The target is the S23 ribosomal protein of Teredinibacter turnerae.

Target sequence: MKFKKLDVWKESARLCVEVYKNLGTLRDYGFRDQITRSALSIPSNIAEGEERESLKDSIRFLNIAKGSTAELITQIYIGIEIGYVEQALGKDLLNKATTISHQLGALIRARKKRNTNQS

Starting binder sequence: MSDFEFLSDEKARAFLRELRRRGLYDQEALVEAFFELGERHGISDDDISFSKSFVRFMQLYREEYR

Predicted complex (target, then binder):
């Protein structure tokens, strides 16, 4: 499980770098700050959950990361629509974020299954 | 020191302090400086080591300004 979580963490870190690199120079500072914050929150919360020994706390932080991923996806869609994000770039970012969302969902389900097996 | 150490908090904080002493407070300027540091060490920005250090650097930056 740590191997699979490490892969999701790596992918989220790369996505975070891409968001900062490509969107960190936007003149709309409100939008820029929100989208870069969402991107950074994903790997940050995955890493926070990794430091927790409690299965319940780990699930909690993974859920926070998944919520941040949903925020990022929404912000990318909006960015495409209002012209801040080029369409080809936006499609690439959406594909990566959606993959991360699915992987986080799978990790959360696997962790919840382990937790309920002791009832 | 010949290699950039991507997971050391001490070195990330030292780099952040150096950039502040140079007057580089803005997030955009810090990001650009970090990318320049990676280039100087021959580390590609698609390398996982670069990404790990970038994430930690930005986490430390936001902690000090929050």
């Amino acid at each position: 499980m740590k191997f699979k979580k490490l892969d999701v963490w790596k992918e989220s870190a790369r996505l975070c770098v891409e968001v900062y690199k490509n969107l960190g120079t936007l003149r709309d500072y409100g939008f820029r700050d929100q989208i870069t914050r969402s991107a950074l929150s994903i790997p940050s919360n995955i890493a926070e959950g990794e430091e927790r020994e409690s299965l319940k706390d780990s699930i909690r932080f993974l859920n926070i990361a998944k919520g941040s991923t949903a925020e990022l996806i929404t912000q990318i869609y909006i960015g495409i629509e209002i012209g801040y994000v080029e369409q080809a770039l936006g499609k690439d970012l959406l594909n990566k974020a959606t993959t991360i969302s699915h992987q986080l969902g799978a990790l959360i389900r696997a962790r919840k299954k382990r937790n309920t097996n002791q009832s | 020191m010949s290699d950039f150490e991507f997971l050391s908090d001490e070195k990330a904080r030292a780099f952040l302090r150096e950039l502040r002493r140079r007057g580089l407070y803005d997030q955009e300027a810090l990001v650009e400086a970090f990318f320049e540091l990676g280039e100087r060490h021959g580390i590609s920005d698609d390398d996982i080591s670069f990404s790990k250090s970038f994430v930690r650097f930005m986490q430390l930056y936001r902690e000090e300004y929050r």

All structures and binding effects described here are computed predictions, with nothing measured in a laboratory.

Would the binder edits p.Phe35Tyr, p.Asp46Pro and p.Phe54Tyr disrupt binding to the target? Yes, predicted binding is severely disrupted. In the starting binder, Phe35 in helix 2 and Phe54 in helix 3 both lie against target Val17, while the loop residue Asp46 makes a backbone hydrogen bond with target Arg14. The mutant cannot be placed reliably on the target. The added hydroxyls may be costly to bury, or proline may distort the loop. The starting binder remains the parent, the design on which further edits are made.

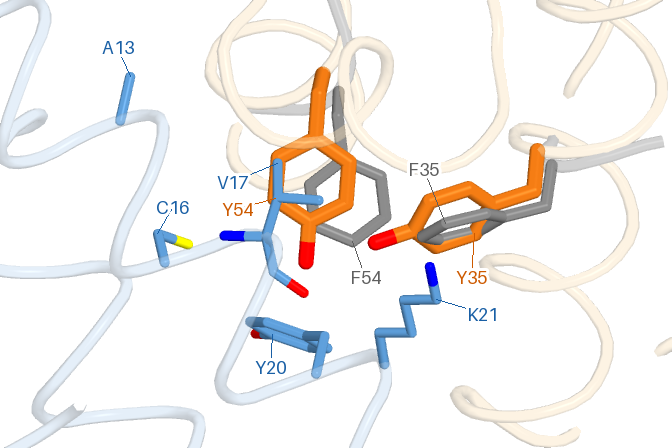
The edits p.Phe54Tyr and p.Phe35Tyr are laid onto the parent's pose, with old side chains gray, new ones orange, and target Val17, Tyr20, Lys21 and their neighbours blue. Here and below, any dashes link polar atoms that lie close in one sampled model; the description keeps to bonds found in a majority of the models.

Weaker or stronger: the binder with p.Val31Ala and p.Asp46Asn? Weaker, by prediction. The parent's Val31, in helix 2, rests on target Tyr20, and alanine would cover less of that ring. Asparagine removes a negative charge from the loop near target Arg14. Either loss could matter, but the mutant's position is too uncertain to tell, and neither edit is kept.

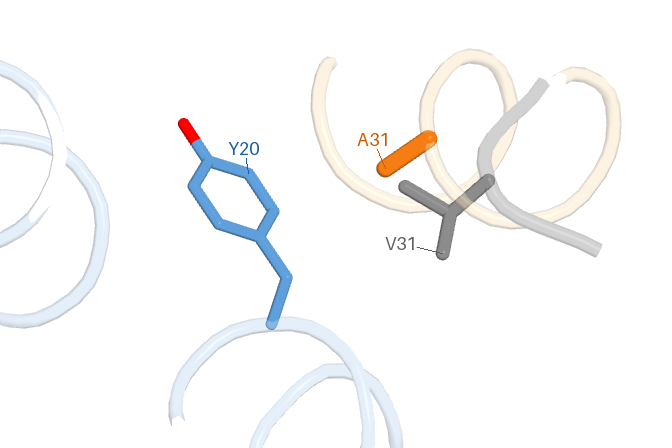
The edit p.Val31Ala is shown with target Tyr20.

Relative to the parent, would p.Ile48Leu and p.Lys52Gly be expected to raise or lower binding? Lower it, most likely by a lot. In binder helix 3, Ile48 meets target Lys10 and Lys52 meets target Trp9. No dependable arrangement emerges for the mutant. Leucine branches differently from isoleucine, and glycine both removes a side chain and tends to loosen a helix, so this stretch may fit less well.

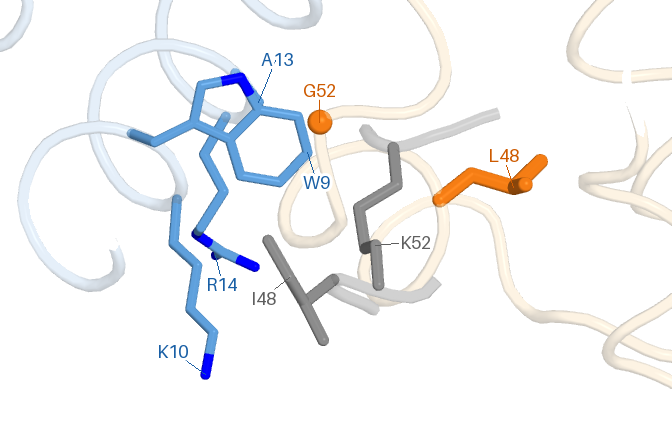
The edits p.Lys52Gly and p.Ile48Leu are overlaid on the parent's pose near target Trp9 and Lys10.

Any binding penalty from p.Arg62Phe? None; it's a predicted bonus. Binder Arg62, late in helix 3, hydrogen-bonds to target Tyr20 and Thr36 and lies against target Arg37 and Leu40. Phenylalanine gives up the hydrogen bonds but keeps the packing, and binder Asp45 now also nestles against target Lys21. A neutral ring plausibly suits the leucine and avoids placing one positive charge beside another. This mutant becomes the parent.

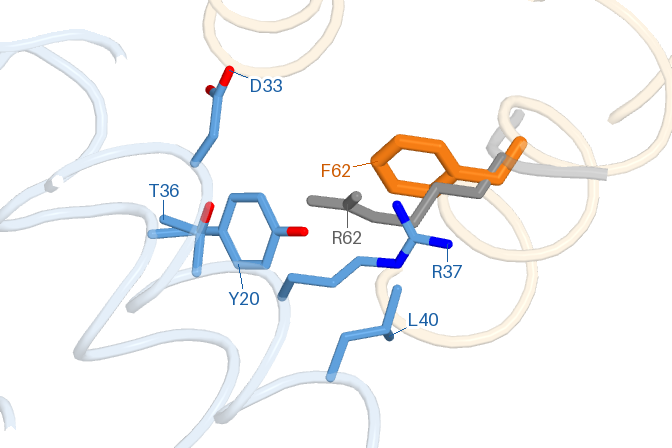
The edit p.Arg62Phe is shown among target Tyr20, Thr36, Arg37 and Leu40.

Can you tell me whether p.Asp45Glu with p.Lys52Ala improves or worsens binding? The pair greatly improves it in the prediction. In the binder's loop, Glu45 keeps the salt bridge to target Lys21, though without aspartate's packing, and binder Ala52 still touches target Trp9. These contacts do not explain so large a gain. Glutamate's reach may ease the bridge, or alanine may steady helix 3. Both edits pass into the new parent.

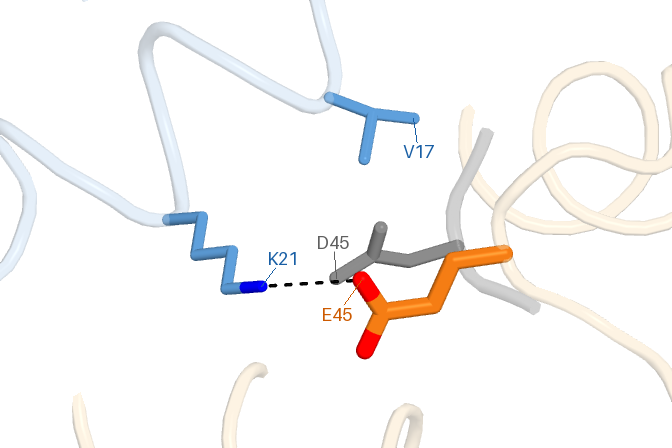
The edit p.Asp45Glu is shown with target Val17 and Lys21.

Would p.Phe4Val and p.Ile48Gly disrupt binding? Yes, modelled binding suffers badly. Binder Phe4, in a loop near the start of the chain, only grazes target Lys4, whereas binder Ile48 lies against target Lys10 and Arg14. The mutant has no trustworthy placement. Glycine would leave the hydrocarbon stems of those two side chains uncovered, a plausible cause, although the edits are not separated.

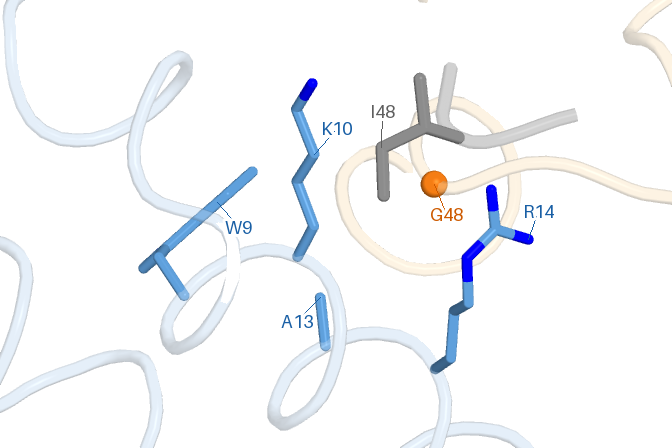
The edit p.Ile48Gly is laid onto the parent's pose beside target Lys10 and Arg14.

Weaker or stronger: the binder with p.Glu28Trp, p.Ser51Ala and p.Tyr61Trp? Stronger, as computed. In binder helix 2, Glu28 touches target Thr25 and forms a salt bridge with target Arg27. Tryptophan trades these for broad contact with target Tyr20, Gly24, Arg32 and Thr36, plus a hydrogen bond to target Asp33. Next door, binder Gln27 stops packing against target Tyr20 and hydrogen-bonds to it instead of to target Thr36.

Binder Ala51 sits against target Ala13 and Arg14 just as serine does, and binder position 61 makes no lasting contact with either ring. The large, flat indole at position 28 offers a possible explanation, but this mutant alone cannot apportion the gain. All three edits join the parent.

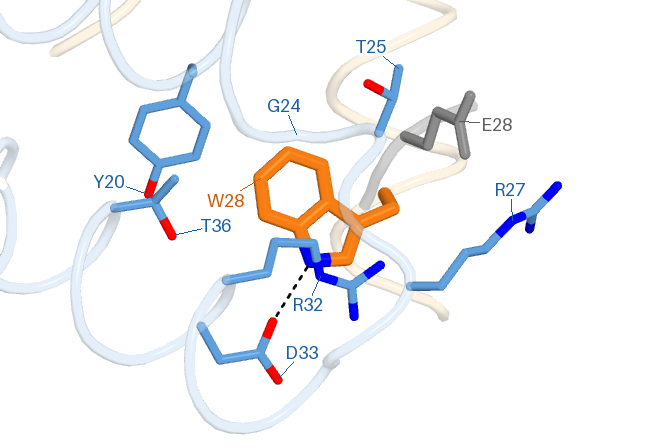
The edit p.Glu28Trp is shown with target Tyr20, Gly24, Thr25, Arg27, Arg32, Asp33 and Thr36.

Relative to the parent, would p.Phe4Val and p.Val55Phe be expected to raise or lower binding? Lower it, most likely. Binder Val55, midway along helix 3, nests among target Ala13, Cys16, Leu40 and Pro43. Phenylalanine keeps only Pro43 of these and reaches toward target Phe3, Trp9 and Ser44, suggesting that it is too big for valine's niche. Binder Phe54 also loses target Cys16, binder Gln59 loses its hydrogen bond to target Ser44, and binder Val4 finds no steady partner.

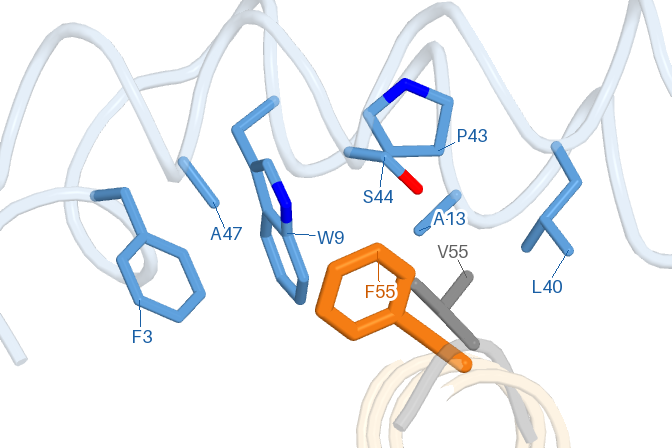
The edit p.Val55Phe is shown among target Phe3, Trp9, Ala13, Leu40, Pro43 and Ser44.

Any binding penalty from p.Glu45Phe and p.Phe54Leu? Yes, a large predicted penalty. Binder Phe45 still lies against target Lys21 but cannot form glutamate's salt bridge. Binder Leu54 retains target Val17 and Tyr20 but no longer reaches target Cys16. New contacts, from binder Phe35 to target Tyr20 and binder Ile48 to target Trp9, apparently fail to repay the lost charge pair and ring.

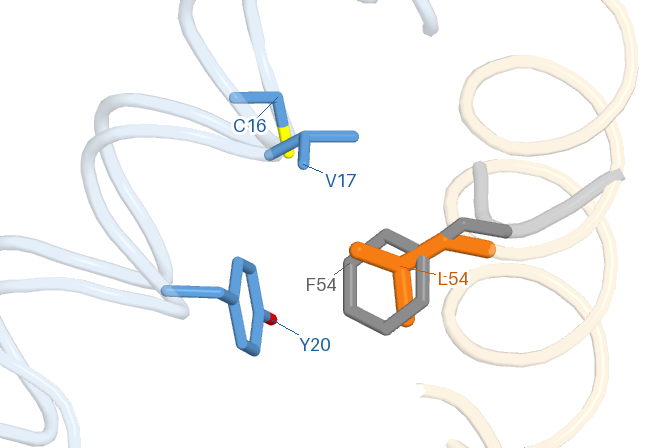
The edit p.Phe54Leu is shown with target Cys16, Val17 and Tyr20.

Can you tell me whether p.Val31Ile, p.Ala51Trp and p.Met58Val together improve or worsen binding? They are predicted to worsen it sharply. The parent's Ala51 faces target Ala13 and Arg14, its Val31 touches target Tyr20, and its Met58 spans target Tyr20 and Leu40. Tryptophan may crowd the closely spaced helices, while valine lacks methionine's reach. Without a reliable model of the bound mutant, neither idea can be checked.

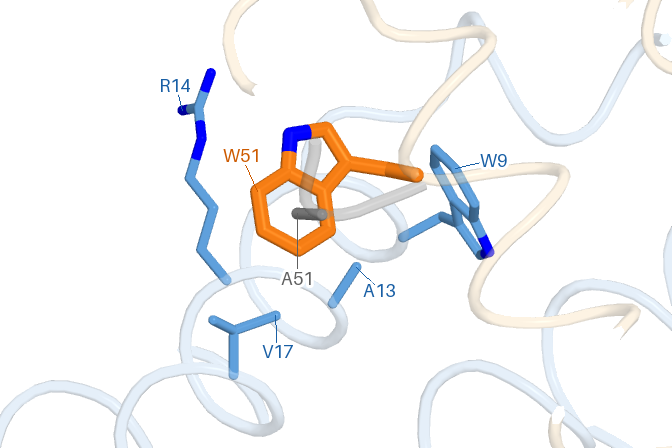
The edit p.Ala51Trp is shown with target Trp9, Ala13, Arg14 and Val17.

Would p.Trp28Ser, p.Ile48Trp and p.Gln59Leu disrupt binding? Yes, computed binding falls steeply. Binder Ser28 merely brushes target Gly24 and Thr25, giving up the indole's broad contact and its bond to target Asp33. Binder Leu59 touches target Leu40 and Ser44 but cannot hydrogen-bond to the serine as glutamine does. Binder Trp48 extends from target Lys10 to Glu11 and Arg14, so touching more residues at one position does not ensure a better design.

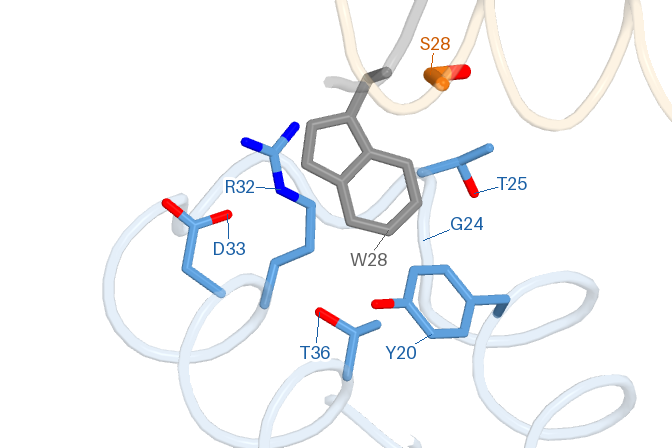
The edit p.Trp28Ser is shown near target Tyr20, Gly24, Thr25 and Asp33.

Weaker or stronger: the binder with p.Phe54Glu and p.Phe62Met? Much weaker, by prediction. The parent's Phe54 covers target Cys16, Val17 and Tyr20, and its Phe62 covers target Arg37 and Leu40. Where the mutant would sit is unclear. Burying a carboxylate on a nonpolar patch is probably expensive, and exchanging the other ring for flexible methionine may add to the cost.

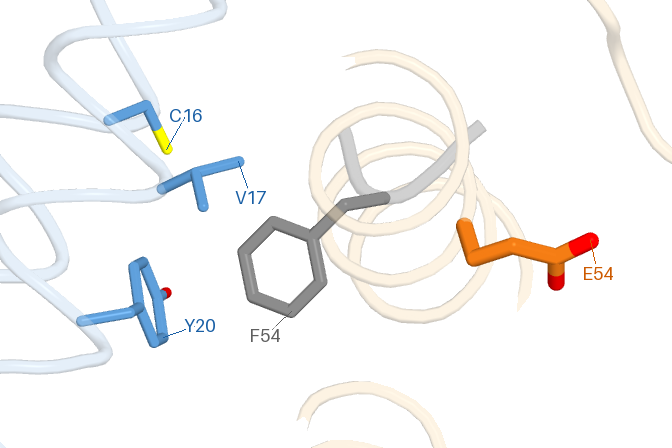
The edit p.Phe54Glu is overlaid on the parent's pose against target Cys16, Val17 and Tyr20.

Relative to the parent, would p.Ile48Lys be expected to raise or lower binding? Lower it, most likely by a wide margin. Binder Ile48 leans on target Lys10, and this edit alone leaves no convincing bound arrangement. Lysine replaces a compact nonpolar group with a positive charge near target Lys10 and Arg14, so lost packing and repulsion are both reasonable suspects.

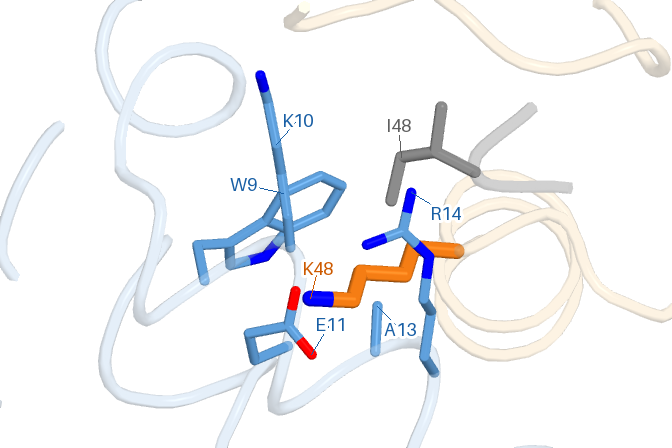
The edit p.Ile48Lys is laid onto the parent's pose near target Lys10, Glu11 and Arg14.

Any binding penalty from p.Gln27Glu, p.Trp28Lys and p.Ala52Gly? Yes, a heavy one is expected. Binder Glu27 keeps the hydrogen bond to target Tyr20 but brings a negative charge close to target Asp33. Binder Lys28 only skims target Gly24, Thr25 and Arg32, in place of tryptophan's extensive packing, and binder Gly52 nearly loses touch with target Trp9. Repulsion and thinner packing may both contribute.

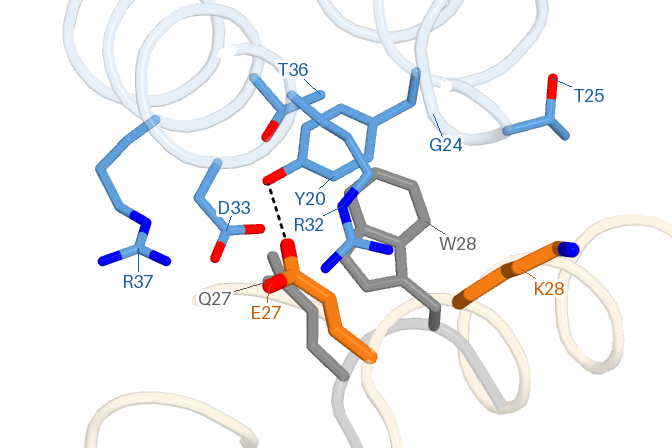
The edits p.Trp28Lys and p.Gln27Glu are shown near target Tyr20, Gly24, Arg32 and Asp33.

Can you tell me whether p.Phe50Tyr with p.Ala52Ile improves or worsens binding? The pair greatly worsens modelled binding. In the parent's helix 3, Phe50 rests on target Val17 and Ala52 on target Trp9. The mutant's contacts cannot be trusted. Tyrosine's hydroxyl may lack a partner in nonpolar surroundings, and isoleucine, which branches next to the backbone, may fit poorly against the target's indole.

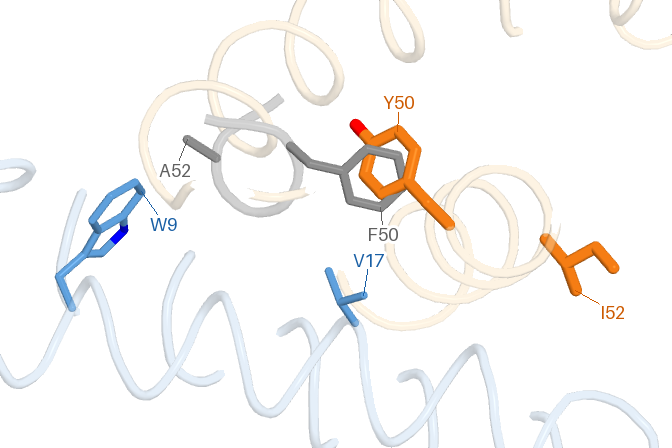
The edits p.Phe50Tyr and p.Ala52Ile are overlaid on the parent's pose with target Trp9 and Val17.

Would p.Trp28Gly disrupt binding? Yes, predicted binding drops. Binder Gly28 makes only glancing contact with target Gly24 and Arg32, and the hydrogen bond to target Asp33 disappears. Binder Asp26 gains a salt bridge to target Arg32, and binder Gln27 returns to its starting contacts, perhaps cushioning the loss. Because this edit stands alone, it supports a contribution from the tryptophan itself.

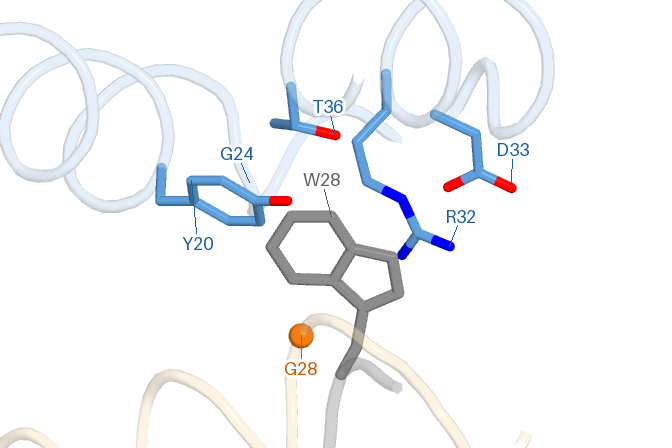
The edit p.Trp28Gly is shown with target Tyr20, Gly24, Arg32, Asp33 and Thr36.

Weaker or stronger: the binder with p.Ile48Leu and p.Phe50Glu? Far weaker, as computed, with no credible placement on the target. Leucine reshapes the side chain that meets target Lys10, and glutamate puts a charge where a ring covers target Val17. Both mutants carrying Leu48 fare badly, but each has a second edit, so leucine's own effect stays unresolved.

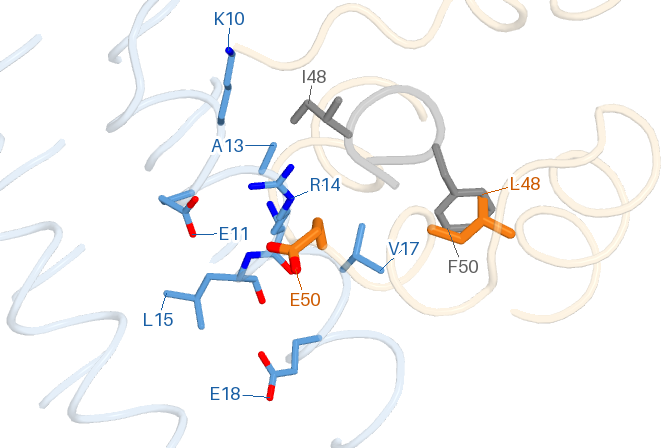
The edits p.Ile48Leu and p.Phe50Glu are laid onto the parent's pose near target Lys10, Arg14, Val17 and Glu18.

The best design overall carries p.Glu28Trp, p.Asp45Glu, p.Ser51Ala, p.Lys52Ala, p.Tyr61Trp and p.Arg62Phe. It is predicted to bind far better than the starting binder, and its interface is modelled with confidence.

Final binder sequence: MSDFEFLSDEKARAFLRELRRRGLYDQWALVEAFFELGERHGISEDDISFAASFVRFMQLWFEEYR

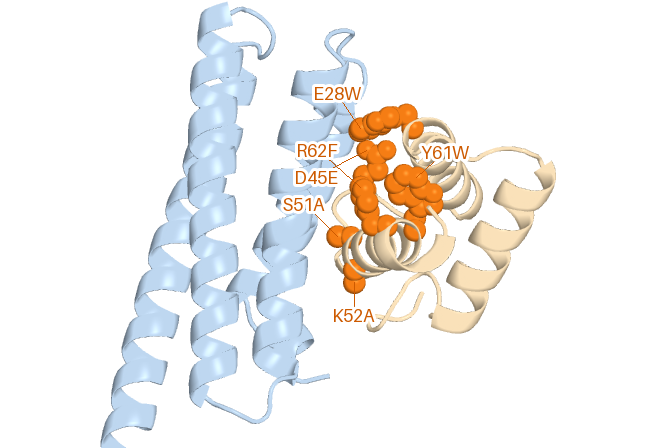
The whole final complex is shown with the target pale blue, the binder pale orange, and side chains that differ from the start as orange spheres.

The predictions favor a binder that covers the target's Ala13, Cys16, Val17, Tyr20 and Leu40 with well-fitted nonpolar side chains. On the binder, that means phenylalanine at 35, 50, 54 and 62, valine at 31 and 55, and methionine at 58. Single edits give the clearest support to binder Phe62 beside target Arg37 and Leu40, binder Ile48 against target Lys10, and binder Trp28 reaching from target Tyr20 to Asp33. The other preferences rest on combined edits and are less certain. They include small alanines at binder positions 51 and 52, glutamate at 45 for target Lys21, and neutral glutamines at 27 and 59 to hydrogen-bond with target Tyr20 and Ser44.

The same predictions argue against polar or charged groups on the nonpolar patch, like charges beside target Lys10 or Asp33, bulky rings at binder positions 51 and 55, and glycine where a side chain supplies packing.